The target was the ribosomal subunit interface protein from Rhodobacterales, possibly a single domain of it.

Target sequence: MEAKMNIKVTGRNLKIGQCLISYVEHQLAQVSNKYLLKPVTARITFSKEKYEYKCEASLHLSSGLTANCAGTANQIYTCYQQSITRLDKILRRHKRKMKNHHNSREVLDV

Starting nanobody, numbered sequentially along the chain: QVQLVESGGGLVQAGGSLRLSCTASGYTDGIIRMAWYRQAPGKERELVAAISKGGSPQYADSVKGRFTISRDNTKNTVSLQMDSLKPEDTAVYYCNALLKEGDEYEYWIFWGQGTQVTVSS

Structure prediction before any mutation:
């Protein structure tokens, strides 16, 4: 169970430090390990417009799937946390589709 | 882009020594930090040692005085000399690189595939 992936972290006119970069990697590894997926690369872009941070996240899996999401908040760690929460939902949906593929239909949760 | 290749792992008796090596290839000019992490079965990955481009080392408390990290910037190679090995040092050891790319705040994190170190009593 390893979630080693290459990660690009970009700040667009925004200084980002090694503490944030480490946090980004750690959270991505946790989400990817949760679903036993084999990620290849991730791209995380932070930007700021006046009073709001934006975090765009893209995760590419060895299966060829690419998951894209974004988050916004007035604090940089919070906007990343929103992105990671949305990424988690995307990966959960993908994992459930793979699990139920043989049944020809999916029974949705209530 | 950047590939990290580890070598030097293996089986060694307690009290023995191993030297790990990791070579970075590809577009390596921007590497600002290289590190060794390890992960034992059932445990979280932990930092063992890191070295900046300027040569400043950092060590986990559990390995201070026993392990030495060094970097050859001309060959983009980092080595971990592991002396006085203990059974608790048994783990897969991973090379890690932090690369700053371009004129903006663009960073890559790269990992090697890992090398097994096993210390028998």
């Amino acid at each position: 169970m390893e979630a080693k992936m290459n990660i690009k972290v970009t700040g667009r006119n925004l200084k980002i430090g090694q503490c944030l970069i480490s946090y980004v990697e750690h959270q991505l590894a946790q989400v990817s390990n949760k679903y036993l997926l084999k990620p290849v690369t991730a791209r995380i872009t932070f930007s700021k417009e006046k009073y709001e941070y934006k975090c765009e996240a893209s995760l590419h899996l060895s299966s060829g799937l690419t998951a894209n999401c974004a988050g916004t908040a007035n604090q940089i760690y919070t906007c990343y946390q929103q992105s990671i929460t949305r990424l988690d939902k995307i990966l959960r949906r993908h994992k459930r589709k793979m699990k139920n593929h043989h049944n020809s239909r999916e029974v949705l949760d209530v | 882009q950047v590939q990290l290749v580890e070598s030097g792992g293996g089986l060694v008796q307690a009290g023995g020594s191993l030297r790990l090596s990791c070579t970075a290839s590809g577009y390596t000019d921007g590497i600002i930090r290289m590190a060794w992490y390890r992960q034992a079965p059932g445990k979280e990955r932990e930092l063992v040692a890191a070295i900046s481009k300027g040569g400043s080392p950092q060590y986990a408390d559990s390995v201070k005085g026993r392990f030495t990290i060094s970097r050859d910037n001309t060959k983009n190679t980092v080595s971990l000399q592991m002396d006085s090995l203990k059974p608790e040092d048994t783990a897969v050891y991973y090379c890690n690189a932090l690369l700053k790319e371009g004129d903006e705040y663009e960073y890559w994190i790269f990992w090697g595939q890992g090398t097994q170190v096993t210390v028998s009593s």

All structures and effects on binding described here came from computation, and none was measured.

The first design changed Tyr107 to Phe and Phe110 to Val, both in the nanobody's CDR3 loop, and was predicted to be beneficial. Like the tyrosine, Phe107 formed a backbone hydrogen bond with target Val9 and packed against target Ile16 and Ile21. Val110 took over the contact with target Asn6. A ring without a hydroxyl may suit two greasy isoleucines better, but the paired substitutions could not be credited separately. This design became the parent sequence.

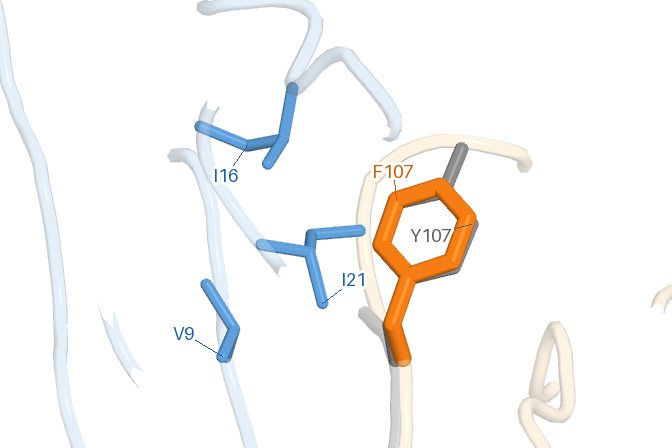
Tyr107 to Phe beside target Val9, Ile16 and Ile21, with the old side chain gray, the new one orange and target residues blue. Only one of the repeated predictions is pictured each time, with dashes for its possible hydrogen bonds; only those that persist from model to model count as bonds in the text.

Changing Tyr105 to Ile and Ile109 to Trp, also in CDR3, was predicted to destabilize the complex severely. Tyr105 had lain against target Leu14 and Lys15, its backbone bonded to Gly11. Ile109 had a backbone bond to target Ile7 and packed on Ile7, Ile21 and Glu25. The variant could not be placed reliably on the target. Tryptophan may have been too bulky there, although losing the ring at 105 could also have mattered.

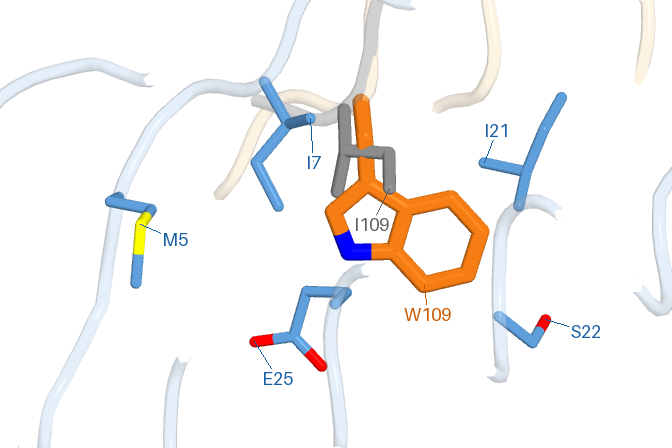
Ile109 to Trp among target Met5, Ile7, Ile21, Ser22 and Glu25.

With Tyr105 to Ser and Trp108 to Phe, the modelled interface deteriorated. Ser105 kept the bond to target Gly11 and added one to the Leu14 backbone, but no longer packed on Leu14 or Lys15. CDR3 residue Trp108 had covered target Asn6, Ile7, Lys8 and Arg43, whereas phenylalanine reached only Lys8. The nanobody's Gln39 also left target Met1. The new hydrogen bond apparently could not repay the lost packing.

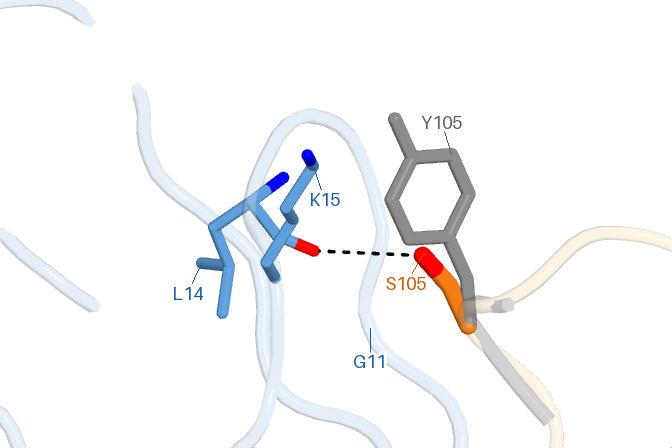
Tyr105 to Ser near target Gly11, Leu14 and Lys15.

The single CDR3 substitution Leu98 to Glu was predicted to be strongly deleterious. Leucine had rested on Gln18 and Ile21 of a target helix, and with glutamate no dependable binding arrangement emerged. Pressing a carboxylate against a hydrocarbon side chain strips away its water without offering a partner, which probably explains the penalty.

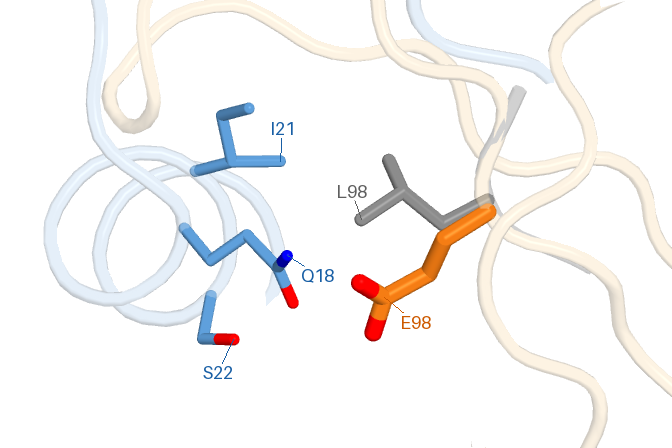
Leu98 to Glu, overlaid on the parent's pose, with target Gln18, Ile21 and Ser22.

Replacing Arg33 with Ala in CDR1 was predicted to destabilize the complex. The arginine had only grazed target Gln18, and alanine made no lasting contact. However, the nanobody's Leu98 lost its packing on target Ile21, and its Gln39 lost target Met1. Arg33 may therefore have helped to position its neighbours.

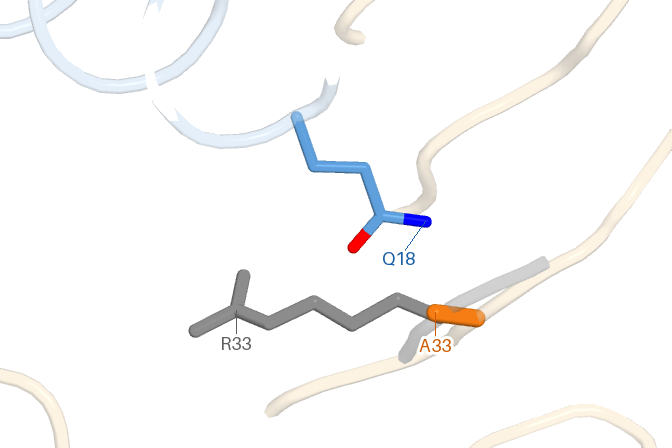
Arg33 to Ala near target Gln18.

The modelled interface also deteriorated with Tyr105 to Asp and Phe107 to Tyr. Asp105 stayed bonded to target Gly11 and touched Lys15 and Ile16, but gave up Leu14. Tyr107 made the same contacts as phenylalanine. Both substitutions put more polar groups near hydrophobic target residues, so either could have been responsible.

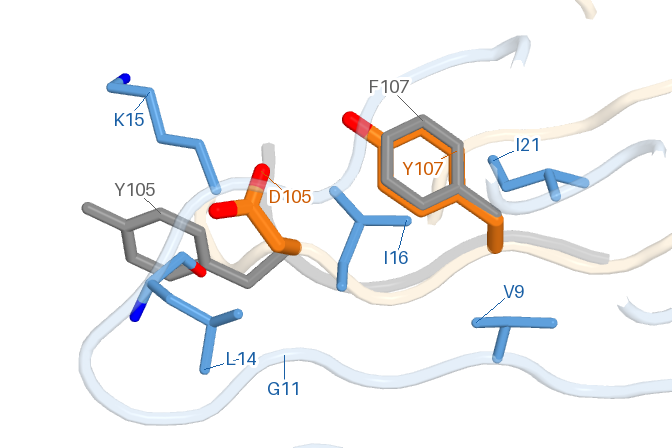
Tyr105 to Asp and Phe107 to Tyr with target Val9, Gly11, Leu14, Lys15, Ile16 and Ile21.

Tyr105 to Trp, on its own, was predicted to stabilize the complex. Tryptophan preserved the backbone bond to target Gly11 and the packing on Leu14 and Lys15, and it also lay against Gly11. Glycine leaves the backbone exposed, and a broad, flat indole plausibly covered this loop more fully. Although the nanobody's Gln39 lost target Met1, this design became the parent sequence.

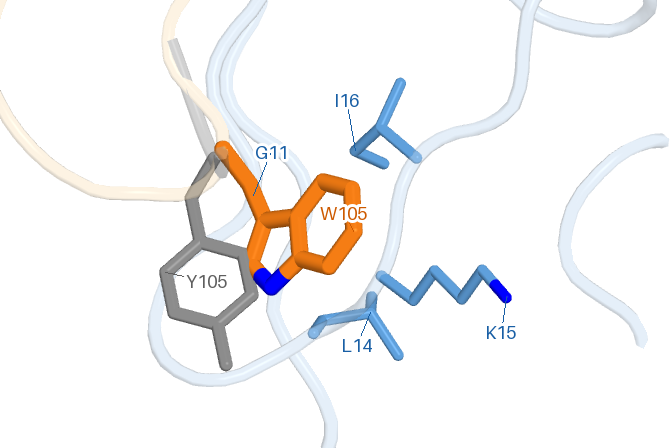
Tyr105 to Trp against target Gly11, Leu14, Lys15 and Ile16.

A design combining Trp105 to Met with Val110 to Ser was predicted to be deleterious. Met105 retained target Gly11 and Lys15 but traded Leu14 for Ile16, while Ser110 only brushed target Asn6, on which valine had packed. A flexible methionine may be a poor stand-in for a rigid ring, but the serine could equally account for the result.

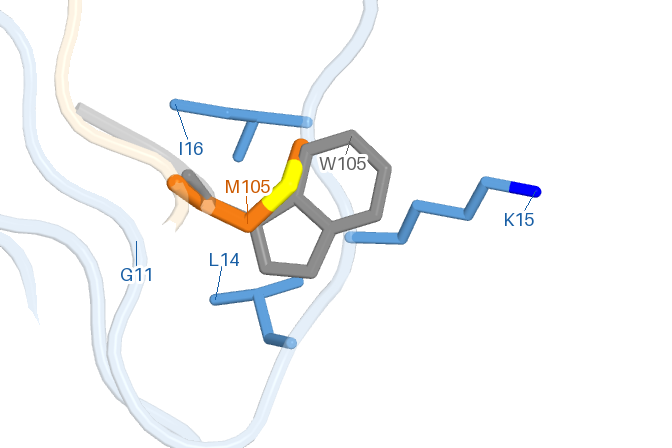
Trp105 to Met near target Gly11, Leu14, Lys15 and Ile16.

When Asp29 to Phe in CDR1 accompanied Phe107 to Tyr, the modelled interface deteriorated sharply. Neither residue at 29 touched the target consistently. Tyr107 kept the contacts with target Val9, Ile16 and Ile21, and the nanobody's framework residue Trp111 even gained packing on target Glu25. The contacts did not explain so large a loss.

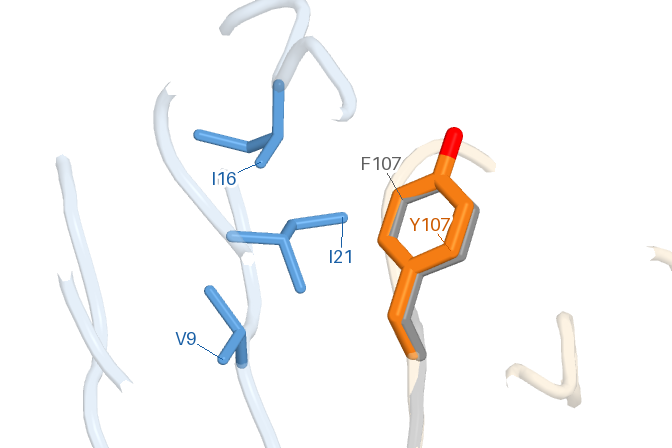
Phe107 to Tyr beside target Val9, Ile16 and Ile21.

Glu106 to Asp with Trp108 to Lys was predicted to destabilize the complex greatly. In CDR3, Glu106 had packed on target Lys8 and Thr10 and formed a salt bridge with Lys8. The shorter aspartate made only a hydrogen bond to Thr10. Lys108 lost target Asn6 and Ile7 and lay against Lys8, so the design had probably exchanged an attraction for a repulsion. New contacts between the nanobody's Trp111 and target Met5 did not compensate.

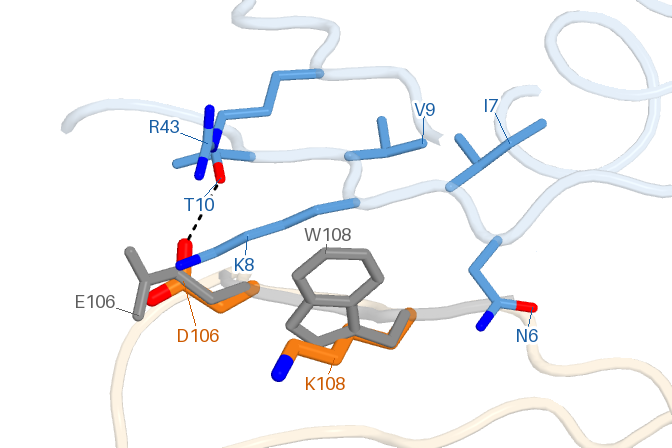
Glu106 to Asp and Trp108 to Lys with target Asn6, Ile7, Lys8, Val9, Thr10 and Arg43.

Substituting Trp105 to Glu and Phe107 to Gln was predicted to be highly deleterious. The two rings had together covered target Gly11, Leu14, Lys15, Ile16 and Ile21, and their polar replacements left the model without a trustworthy pose. Glutamate and glutamine have the same backbone groups for bonding to target Gly11 and Val9, which suggests that those bonds needed support from side-chain packing.

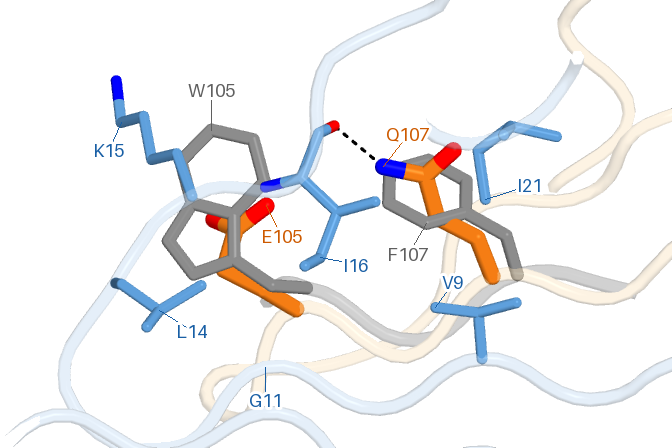
Trp105 to Glu and Phe107 to Gln with target Val9, Gly11, Leu14, Lys15, Ile16 and Ile21.

Val110 to Ser, now alone, made the modelled interface deteriorate. Serine again scarcely reached target Asn6, and the nanobody's adjacent Trp111 lost its backbone hydrogen bond to that residue. Serine may have left this end of CDR3 too flexible. Since it was unfavorable by itself, the earlier paired design said little about methionine at 105.

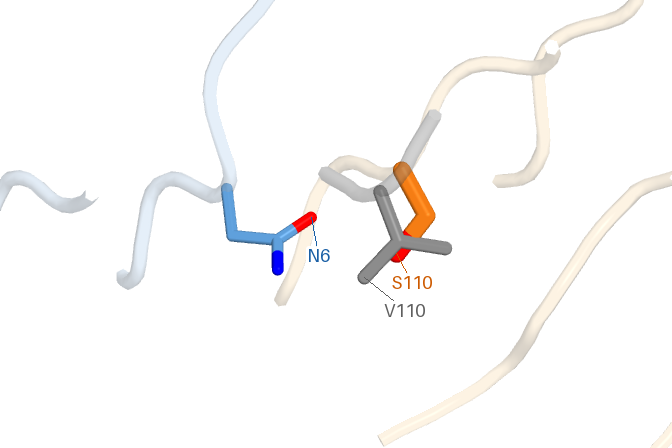
Val110 to Ser next to target Asn6.

Leu98 to Thr was predicted to destabilize the complex substantially. The shorter, more polar threonine made only glancing contact with target Gln18 and Ile21, and the nanobody's Trp111 lost its bond to target Asn6. The nanobody's Arg33, Glu44 and Trp111 gained contacts with target Gln18, Gln30 and Glu25, respectively, without making up the loss. Together with the glutamate result, this suggested that position 98 needed a hydrophobic side chain of leucine's reach.

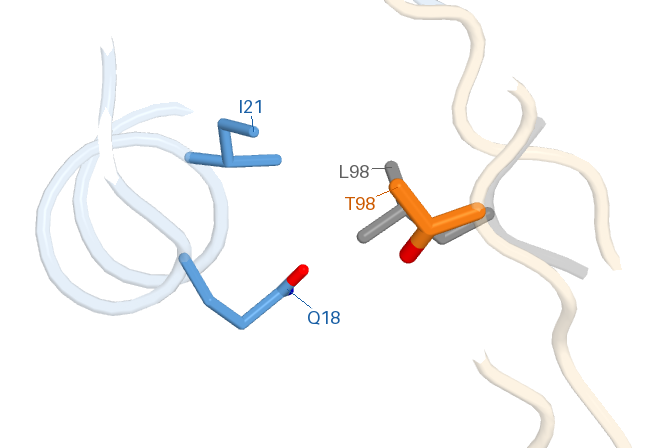
Leu98 to Thr facing target Gln18 and Ile21.

The modelled interface deteriorated markedly with Trp105 to Asp and Val110 to Phe. Asp105 kept the bond to target Gly11, touched Lys15 and Ile16, and bonded to the Ile16 backbone, but no longer packed on Gly11 or Leu14. Phe110 packed on target Asn6 as valine had, and the nanobody's Glu101 gained a salt bridge with target Lys8. The added polar contacts seemed unable to replace the indole, though Phe110 may have shared the cost.

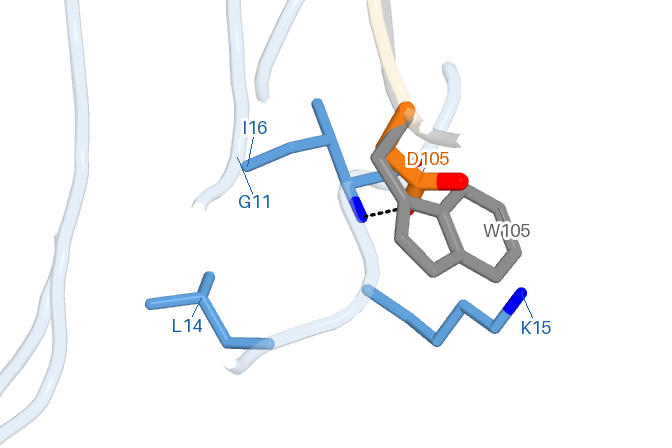
Trp105 to Asp near target Gly11, Leu14, Lys15 and Ile16.

Asp103 to Gly in CDR3 was predicted to be beneficial. Neither residue made a persistent target contact, but the nearby Trp105 extended its packing to target Ile16. Glycine can adopt backbone angles that are difficult for other residues, and it may have let the loop settle closer. This design became the parent sequence.

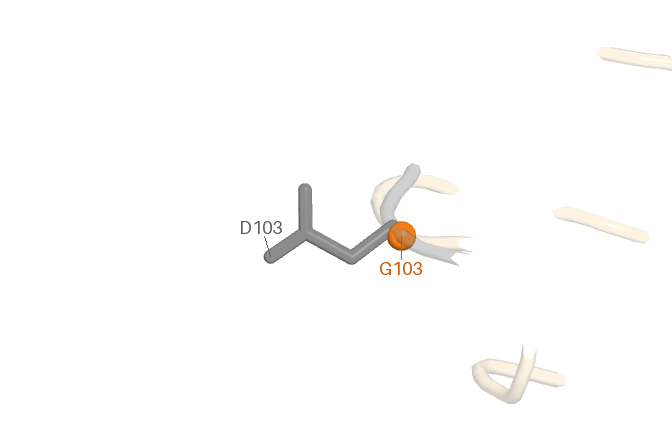
Asp103 to Gly, with no target residue close enough to be drawn.

Pairing Trp105 to Asp with Trp108 to Met was predicted to be severely deleterious. Asp105 held only target Gly11, losing Leu14, Lys15 and Ile16. Met108 kept target Ile7 and Lys8 but lost Asn6. The backbone bond to Gly11 survived, so the shrinking of both side chains' contact surfaces was the likely cause.

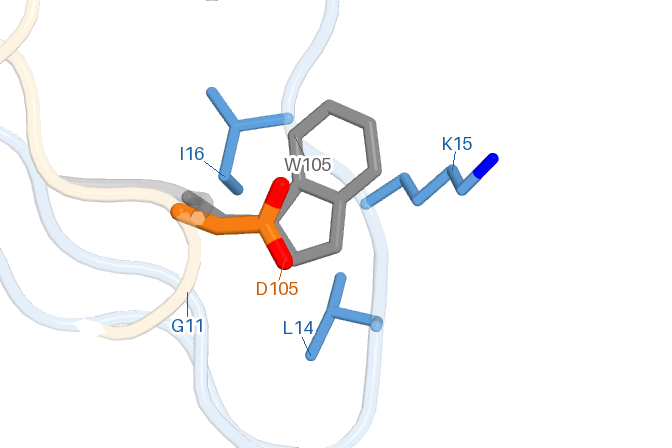
Trp105 to Asp with target Gly11, Leu14, Lys15 and Ile16.

With Asn96 to Arg and Val110 to Pro, at opposite ends of CDR3, the modelled interface improved. Asn96 had made no stable target contact, whereas arginine formed a salt bridge with target Glu25. The nanobody's Arg33 also paired with Glu25, while its Arg45 let go of it. Pro110 touched target Asn6 as lightly as serine had, but its ring may have stiffened the backbone. The nanobody's Glu101 gained a salt bridge with target Lys8, and its Trp111 bonded to the target Met5 backbone. These gains apparently outweighed lost packing of Leu98 on target Gln18 and of Ile109 on target Ile21. Neither substitution was tested alone, and both were kept.

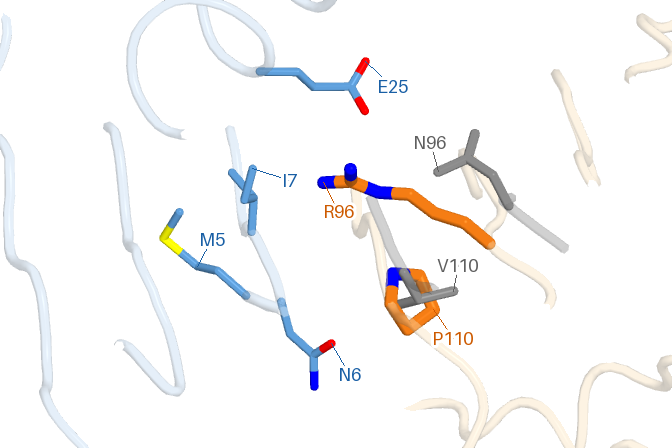
Asn96 to Arg and Val110 to Pro with target Met5, Asn6, Ile7 and Glu25.

That design was the best overall, with a confidently modelled interface and a large predicted improvement over the start. It carried Arg96, Gly103, Trp105, Phe107 and Pro110.

Final sequence: QVQLVESGGGLVQAGGSLRLSCTASGYTDGIIRMAWYRQAPGKERELVAAISKGGSPQYADSVKGRFTISRDNTKNTVSLQMDSLKPEDTAVYYCRALLKEGGEWEFWIPWGQGTQVTVSS

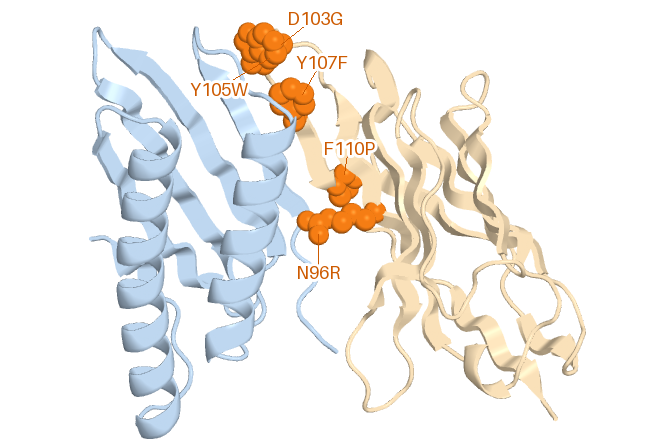
The final complex, with the target pale blue, the nanobody pale orange and the side chains that differ from the start as orange spheres.

The predictions favored a CDR3 laid along the target's N-terminal strand, with nanobody residues 105, 107 and 109 bonded through their backbones to target Gly11, Val9 and Ile7. Large, mostly hydrophobic side chains supported this pairing. Tryptophan suited position 105, over the target's Gly11 to Ile16 loop, and position 108, over target Asn6 to Lys8. Phenylalanine at 107 and leucine at 98 met target Ile21, while isoleucine at 109 covered target Ile7. Framework residues Tyr94 and Trp111 packed on the target's N-terminal end.

Charge was favored where it had a partner, with the nanobody's Arg33 and Arg96 facing target Glu25 and its Glu101 and Glu106 facing target Lys8. Glycine at 103 and valine or proline at 110 may have helped by shaping the loop.

The predictions argued against polar replacements for Leu98, alanine at 33 and serine at 110. On the weaker evidence of paired substitutions, they also disfavored small or acidic residues at 105, polar groups at 107, a shorter acid at 106, smaller or positive residues at 108, tryptophan at 109 and phenylalanine at 29.